The site on this GTP-binding protein from Thermococci poses a problem of mixed chemistry. Its strands and loops set nonpolar side chains beside glutamates and polar backbone groups, and a binder has to make up for the water it displaces from any polar group it covers. The binder here is a nanobody (VHH).

Target sequence: MKRIKLGHHYYYVVTPDDLSTRKFRGKNIVLEGVVEDKPLVEFLPMELPSWRTTFKIHGFSVEFAGSPCVGKGDTVKVYGRFVGDGIIATAIETERAIFTTEE

Starting nanobody: EVQLLESGGGEVQPGGSLRLSCAASGFTLSRATNSWYRQAPGKQREWVSTIGSDGTIYYAESVKGRFTISRDNAKNTLYLQMSSLRAEDTAVYYCATVRRVREGRFIRMSDYWGQGTLVTVKP

Structure prediction before any mutation:
Amino acid sequence: MKRIKLGHHYYYVVTPDDLSTRKFRGKNIVLEGVVEDKPLVEFLPMELPSWRTTFKIHGFSVEFAGSPCVGKGDTVKVYGRFVGDGIIATAIETERAIFTTEE
Amino acid sequence: EVQLLESGGGEVQPGGSLRLSCAASGFTLSRATNSWYRQAPGKQREWVSTIGSDGTIYYAESVKGRFTISRDNAKNTLYLQMSSLRAEDTAVYYCATVRRVREGRFIRMSDYWGQGTLVTVKP
């Protein structure tokens, strides 16, 4: 089972098929995929950071606390905790940059 | 070094007006999201107003029509013009900024806060 390090954490490198089981629930994972639709960017003034972005890859929801520069059709690697039907992301890696919530 | 410095607080009678300022150094305010928050003694911090980098302005319902947020890009300063002040507006007012910070290949969403300025609306 391959893991890679980003920042201060290790992430299991997974495929969409790996996530069809309960094996990775609650684990830190990295999944590569194409952003399916225009990301939803929400202003949430009672939170810090006050922006939240959501989109899907391989049918899984991705939630990122921030406003990464991603759009429909972009290929990304999503690093985060797998919660069954989605990923609570700590980083979004694009071709040119890695957007991260971590210090 | 990023710094936010609030000023303009003080005592005021009900119905009065004050203008708060937040001078920024170490970054450009117009490239970030800039906000005012306030905290009254014994209460949770409360959002007041935001101006985004695109110029979009948001207000909390409790201050709409009474408070005006603005930004002077030449002075790199955020303002909050407060009018029709009430006792419930008494609080320490903070400016806060959320910006993208590039560190090599990483872009982090970072938040910065000022020290606060006290506004007291007399009974």
């Amino acid at each position: 089972m391959k893991r890679i390090k980003l920042g201060h954490h290790y992430y299991y490198v997974v495929t969409p098929d790996d996530l069809s089981t309960r094996k990775f629930r609650g684990k830190n994972i990295v999944l590569e995929g194409v952003v399916e639709d225009k990301p939803l960017v929400e202003f949430l003034p009672m939170e810090l950071p006050s922006w939240r972005t959501t989109f899907k890859i391989h049918g899984f929801s991705v939630e990122f606390a921030g406003s990464p520069c991603v759009g429909k059709g972009d290929t990304v690697k999503v690093y985060g905790r797998f919660v069954g039907d989605g990923i609570i992301a700590t980083a979004i890696e694009t071709e040119r940059a890695i957007f991260t919530t971590e210090e | 070094e990023v710094q936010l410095l609030e000023s303009g607080g003080g005592e005021v009678q009900p119905g009065g007006s004050l203008r708060l300022s937040c001078a920024a150094s170490g970054f450009t305010l117009s490239r970030a999201t800039n906000s005012w928050y306030r905290q009254a003694p014994g209460k949770q911090r409360e959002w007041v107003s935001t101006i985004g980098s695109d110029g979009t302005i948001y207000y909390a319902e409790s201050v709409k029509g009474r408070f005006t947020i603005s930004r002077d890009n030449a002075k790199n300063t955020l303002y909050l013009q407060m009018s029709s002040l009430r006792a419930e507006d008494t609080a320490v007012y903070y400016c806060a900024t959320v910006r993208r910070v590039r560190e090599g290949r990483f872009i982090r969403m970072s938040d910065y806060w000022g020290q606060g300025t006290l506004v007291t609306v007399k009974p």

Every structure described is a model, and each gain, loss or lack of change is a computed estimate, not a measurement. Residues are numbered sequentially along each chain, without an antibody numbering scheme. All substitutions are in the nanobody, and each mutant is made from and compared with the working design, the best up to that point.

## Mutant 1: R105→N

R105→N, in CDR3, is predicted to impair binding. The arginine forms a salt bridge with target E93 and lies against target I98, with which it also shares a backbone hydrogen bond. Asparagine is short and polar and may cover that surface poorly, but the mutant yields no reliable model in which to check this.

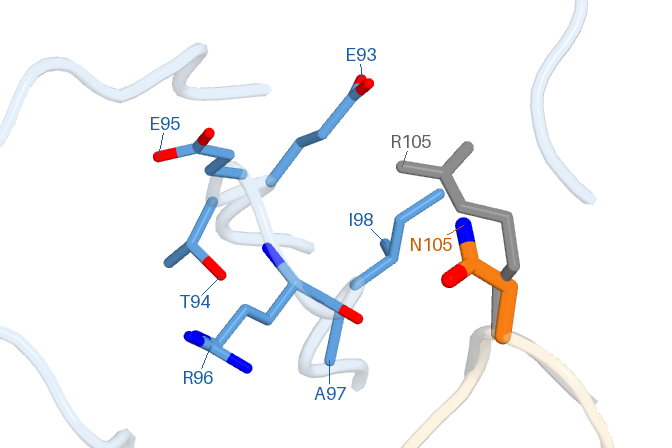
R105→N beside target E93 to I98, with the old side chain in gray, the new one in orange and target residues in blue. These views use one predicted model apiece and draw its polar contacts as dashes; some don't hold up in repeat predictions, and the text doesn't count them.

## Mutant 2: T50→Y

With T50→Y in CDR2, the design ranks lower. The threonine rests against target F43. The tyrosine mutant cannot be placed on the target with confidence, so it is only an inference that the large ring crowds a spot suited to a small residue.

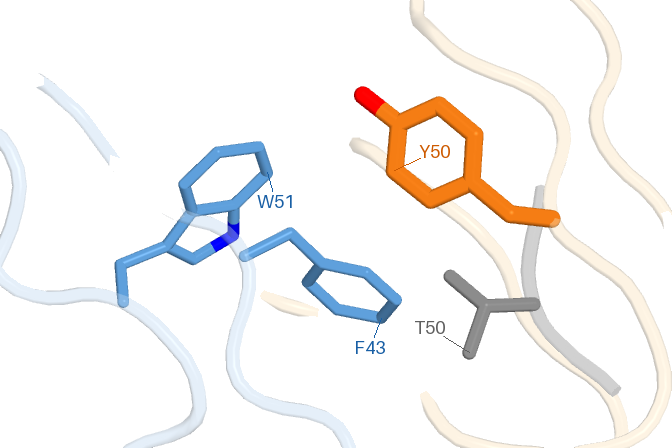
T50→Y with target F43 and W51.

## Mutant 3: T33→F

Predicted affinity falls with T33→F in CDR1. The threonine hydrogen-bonds to target W51, whereas phenylalanine has no hydroxyl and needs much more room. Either difference could matter, and the mutant's bound position is too uncertain to separate them.

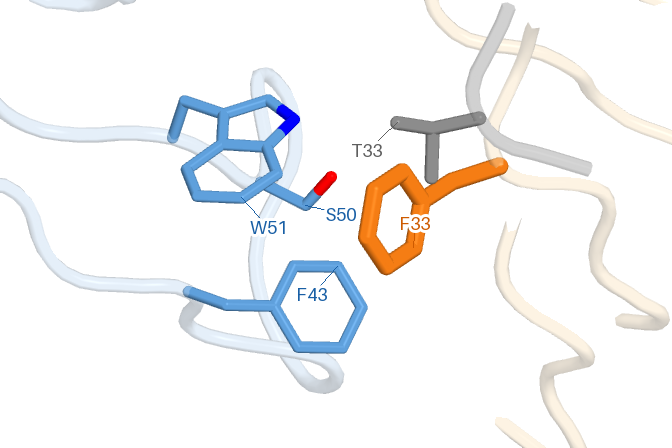
T33→F with target F43, S50 and W51.

## Mutant 4: R100→G

The CDR3 substitution R100→G weakens the modelled interaction. The arginine hydrogen-bonds to both the backbone and the side chain of target S67. Glycine has no side chain to do this and may also loosen the loop, though no dependable complex is available to confirm either effect.

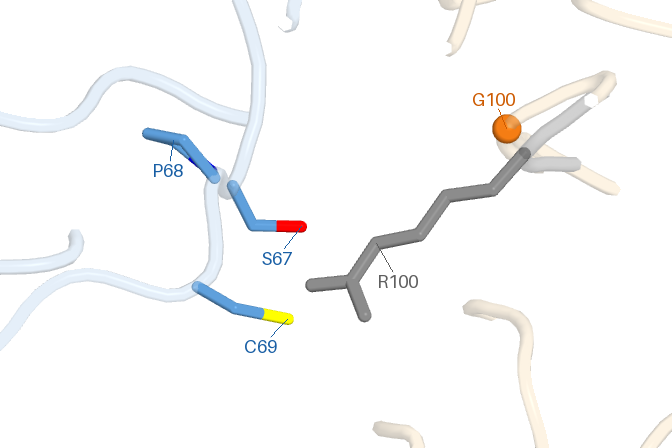
R100→G with target S67, P68 and C69.

## Mutant 5: F106→R

F106→R, also in CDR3, leaves predicted affinity about the same. The ring's packing against target L6, I98 and T100 gives way to hydrogen bonds from arginine to the backbone of target E102 and E103. Next door, binder R105 gains a hydrogen bond to the backbone of target T94 and stops packing against target I98. The polar gains seem to offset the nonpolar losses, and F106 stays.

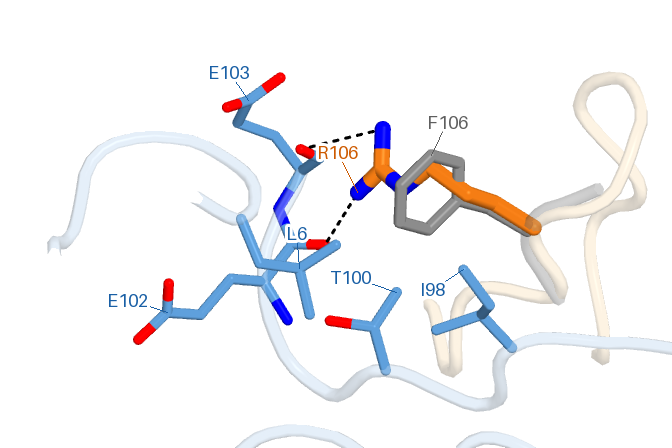
F106→R with target L6, I98, T100, E102 and E103.

## Mutant 6: I107→P

The CDR3 mutant I107→P ranks far worse. The isoleucine side chain sits against target A97 and F99, while its backbone pairs with those of target I98 and T100, much like an added strand. Proline lacks the amide hydrogen needed for such pairing and restricts backbone shape. That is a likely cause, although the mutant has no trustworthy bound structure.

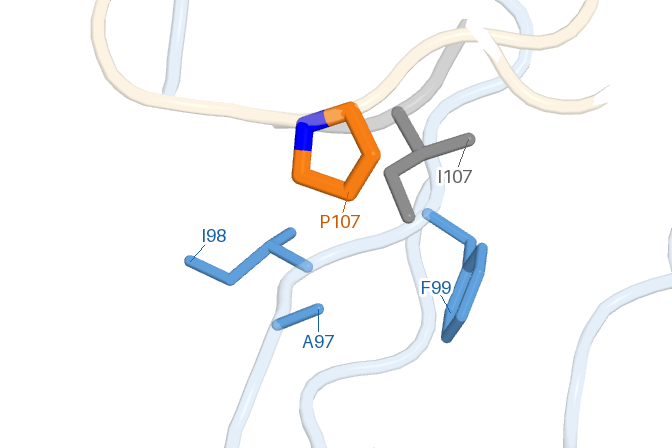
I107→P with target A97, I98 and F99.

## Mutant 7: Y58→R

In CDR2, Y58→R is predicted to impair binding. The tyrosine meets target F43, and a flexible, charged arginine is plausibly a poorer partner for that aromatic side chain. Where the arginine would sit is unresolved. The starting nanobody remains the working design.

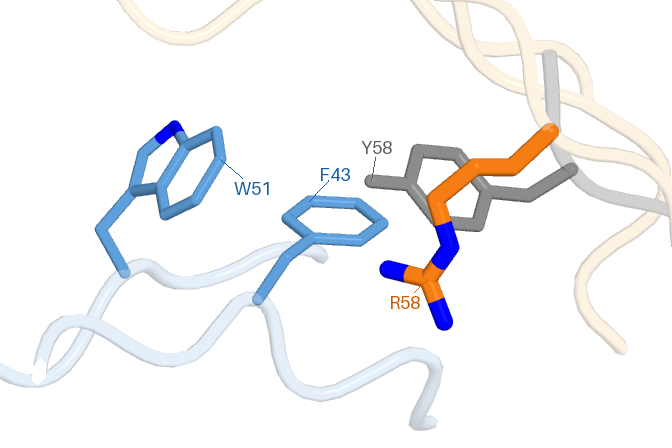
Y58→R with target F43 and W51.

## Mutant 8: D111→T

Predicted affinity rises sharply with D111→T in CDR3. The aspartate only grazes target L48, while threonine packs against it. A carboxylate is costly to strip of water beside a leucine, so a neutral residue with a methyl group probably suits this spot much better.

The surrounding contacts shift too. Binder Y37 moves its hydrogen bond from the backbone of target P45 to that of M46 and also settles against target L48. Binder T33 trades its bond to target W51 for contact with target F43, which binder W47 leaves. Some of the gain may come from this rearrangement. T111 is carried forward.

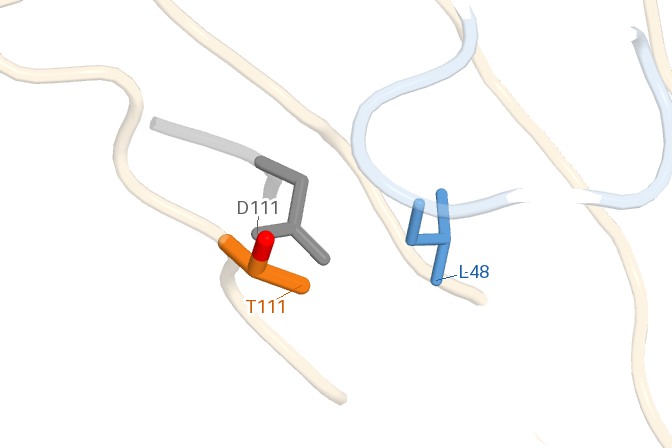
D111→T with target L48.

## Mutant 9: F106→S

F106→S in CDR3 ranks lower than the new working design. Phenylalanine covers target L6 and I98, but serine scarcely reaches I98. Binder T111 gains hydrogen bonds to target E102, while binder T50 and Y58 lose their contacts with target P45. Since arginine is tolerated here in the starting design, the position may need a side chain long enough to engage the target, whether by packing or by hydrogen bonding.

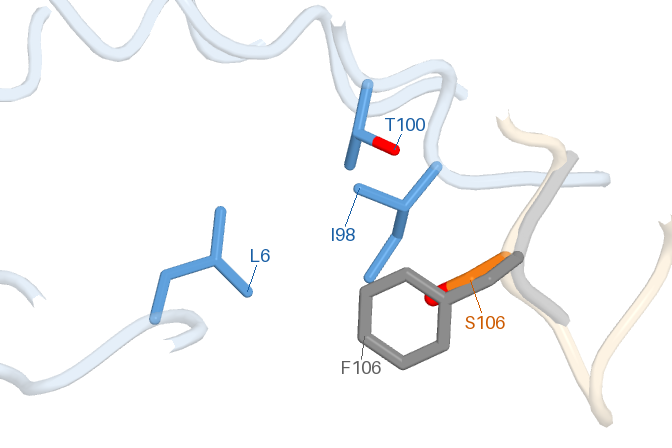
F106→S with target L6, I98 and T100.

## Mutant 10: Y58→F

The modelled interaction gets weaker with Y58→F in CDR2. Both rings lie against target F43 and P45, so the contacts do not explain the loss. Together with the arginine mutant, this suggests that the ring and its hydroxyl are both useful, though no partner for the hydroxyl is evident.

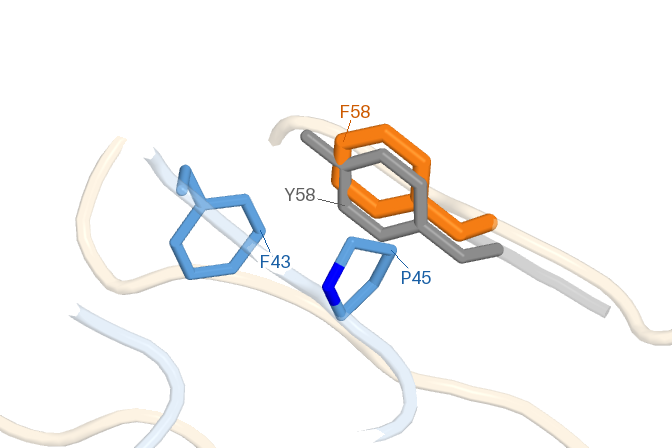
Y58→F with target F43 and P45.

## Mutant 11: R105→I

R105→I in CDR3 ranks about level with the working design. Isoleucine gives up the salt bridge to target E93 and the hydrogen bond to the backbone of target T94, yet keeps both the packing and the backbone pairing with target I98. The arginine's polar contacts therefore appear replaceable, perhaps because they barely repay the cost of shedding water. R105 is retained.

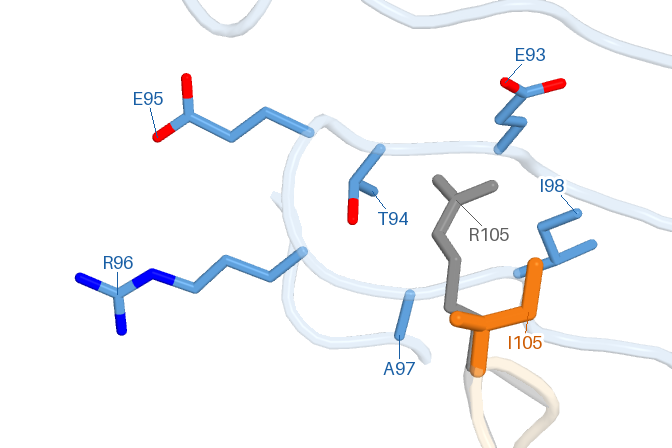
R105→I with the target segment from E93 to I98.

## Mutant 12: T50→I

With T50→I in CDR2, predicted affinity falls steeply. In the working design, the threonine touches target F43 and P45 and hydrogen-bonds to the P45 backbone. Isoleucine keeps only the F43 contact. Binder Y37 and W47 also lose their bonds to the backbone of target M46 and P45, respectively, and binder T33 leaves target F43. As with tyrosine, a larger residue fares worse, which suggests that a small hydroxyl-bearing side chain lets this target loop sit close.

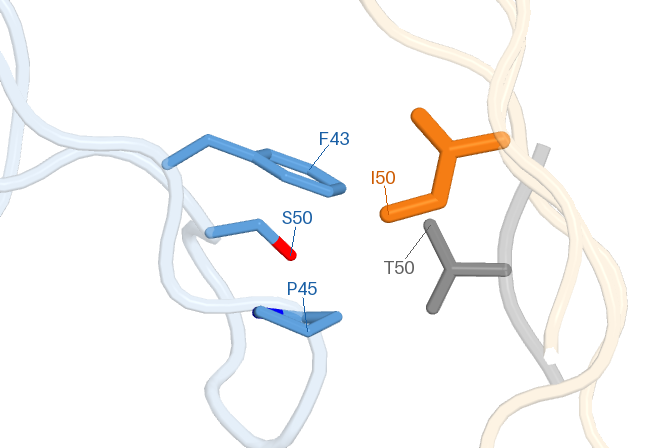
T50→I with target F43, P45 and S50.

## Mutant 13: R105→F

R105→F in CDR3 has little effect on predicted binding and is not adopted. The ring lies along target E95, R96, A97 and I98 and preserves the backbone pairing with I98, while the bonds to target E93 and T94 disappear. Arginine, isoleucine and phenylalanine all offer nonpolar surface to target I98. That may be what asparagine lacks, although it is tested in a different background.

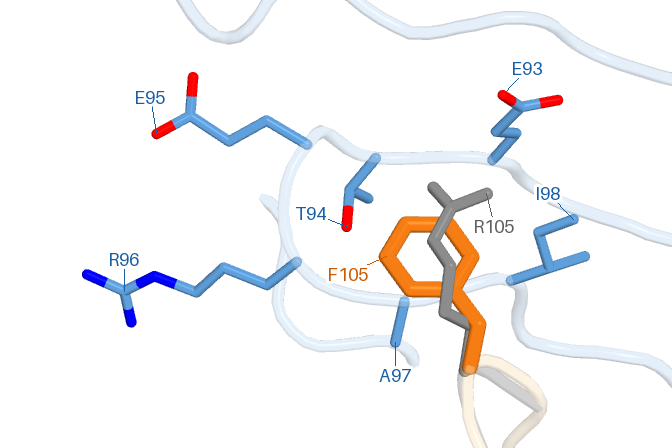
R105→F with target residues E93 through I98.

## Mutant 14: I57→T

The CDR2 substitution I57→T is predicted to improve binding. Neither residue makes a consistent contact with the target, so the interface offers no direct explanation. An effect on the shape of CDR2 or on neighbouring binder Y58 is possible but speculative. T57 joins T111 in the working design.

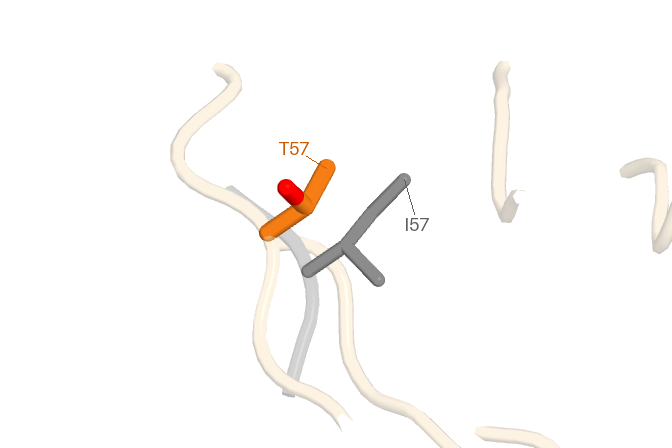
I57→T, with no target residue near enough to be drawn.

## Mutant 15: M109→W

M109→W in CDR3 ranks higher. The methionine side chain touches only target G66, whereas tryptophan spreads across target P49, F64, G66, S67 and F99. The backbone hydrogen bond with target T100 persists. The broad indole ring appears to fill a largely nonpolar space that methionine leaves partly empty, without disturbing the strand pairing. W109 is carried forward with T57 and T111.

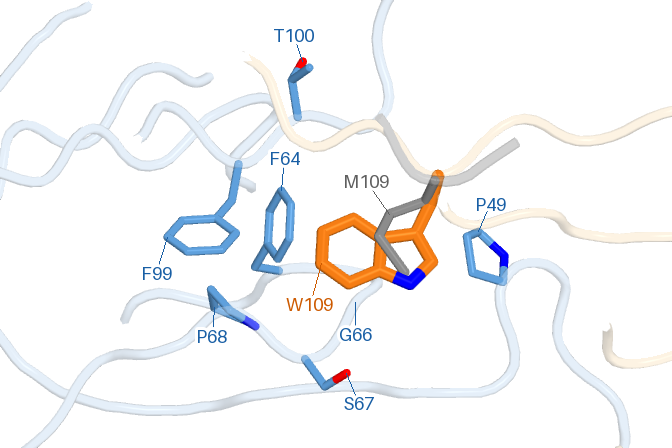
M109→W with target P49, F64, G66, S67, P68, F99 and T100.

## Mutant 16: V98→L

The modelled interaction gets much weaker with V98→L in CDR3. Valine fits against target L48 and P49, while leucine contacts P49 and S50 of the same loop instead. Binder W109 picks up target W51, but binder R108 loses its packing against target E102 and E103 and its bond to the E102 backbone. The longer side chain seems to change how CDR3 sits, despite its similar chemistry.

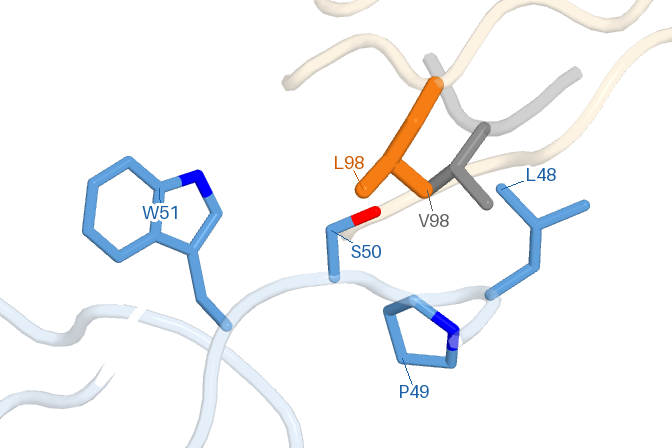
V98→L with target L48, P49, S50 and W51.

## Mutant 17: I107→K

I107→K in CDR3 is predicted to impair binding severely. Lysine retains the packing against target A97 and F99 and the backbone pairing with target I98 and T100, so lost contacts cannot account for the result. The cost may lie in placing a charge on nonpolar surface, or in giving up a β-branched residue that favors an extended backbone. The second reason would apply to proline as well.

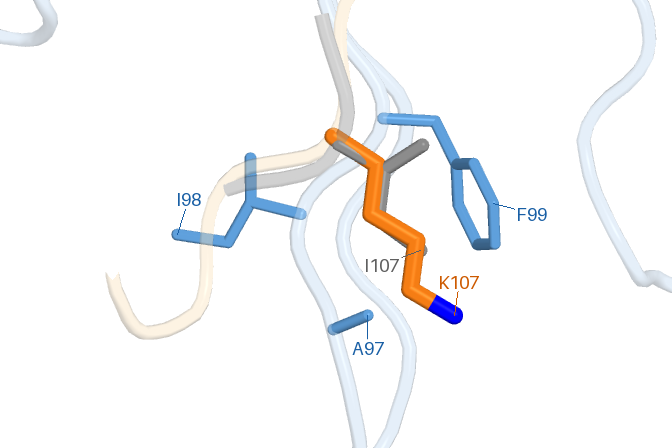
I107→K with target A97, I98 and F99.

## Mutant 18: V98→R

V98→R in CDR3 ranks far lower. Arginine keeps contact with target L48 but loses target P49. Binder R100 gains hydrogen bonds to target S67, and binder W109 exchanges target F64 for W51. Meanwhile, binder Y37 loses its bond to the backbone of target M46, and binder R108 no longer packs against target E102. Since neutral leucine also fares badly, size and shape are a likelier common cause than charge.

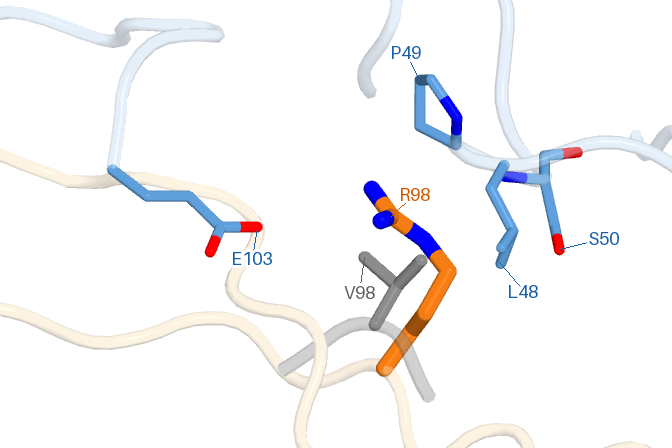
V98→R with target L48, P49, S50 and E103.

## The final design

The best design overall is mutant 15, which carries I57→T, M109→W and D111→T. It ranks far higher than the starting nanobody, and its interface is predicted with confidence.

Final sequence: EVQLLESGGGEVQPGGSLRLSCAASGFTLSRATNSWYRQAPGKQREWVSTIGSDGTTYYAESVKGRFTISRDNAKNTLYLQMSSLRAEDTAVYYCATVRRVREGRFIRWSTYWGQGTLVTVKP

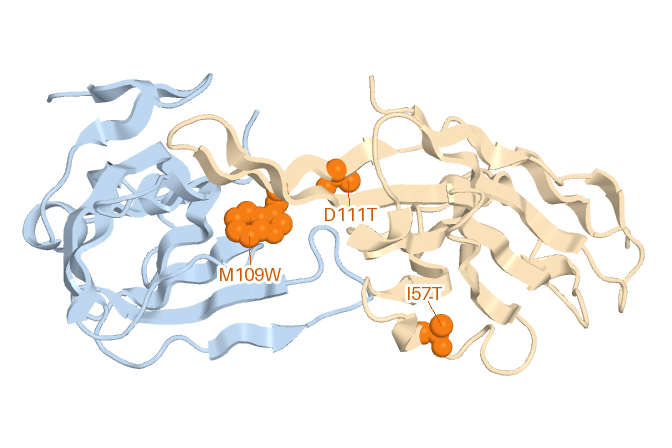
The whole final complex, with the target in pale blue, the binder in pale orange and the side chains that differ from the start as orange spheres.

## What this target wants from a binder

The predictions favor a CDR3 that pairs with the target strand from I98 to T100 through the backbone of binder positions 105, 107 and 109. Binder position 105 accepts arginine, isoleucine or phenylalanine, all of which cover target I98, and its salt bridge appears optional. Position 106 needs reach, from phenylalanine or arginine. Isoleucine is preferred at 107, and tryptophan at 109 covers the patch around target F64 and F99. Binder R108 lies along target T100, E102 and E103, though no substitution tests it.

They also favor a close fit around the target stretch from F43 to P49. Target L48 is met by compact, uncharged binder residues, V98 and T111, together with framework Y37 and W113. Binder Y37, W47 and T50 hydrogen-bond to the backbone of this target loop, and binder Y58 supplies a tyrosine ring against target F43 and P45. Threonine is favored at binder position 57 for reasons the contacts leave open.

The binder changes predicted to be most costly are longer side chains at 98, isoleucine at 50, and proline or lysine at 107. Also best avoided are aspartate at 111, tyrosine at 50, short polar residues at 105 or 106, phenylalanine or arginine at 58 and, judging from the starting design, phenylalanine at 33 or glycine at 100. Added bulk is favored where there seems to be space to fill, while the snug positions are better left small.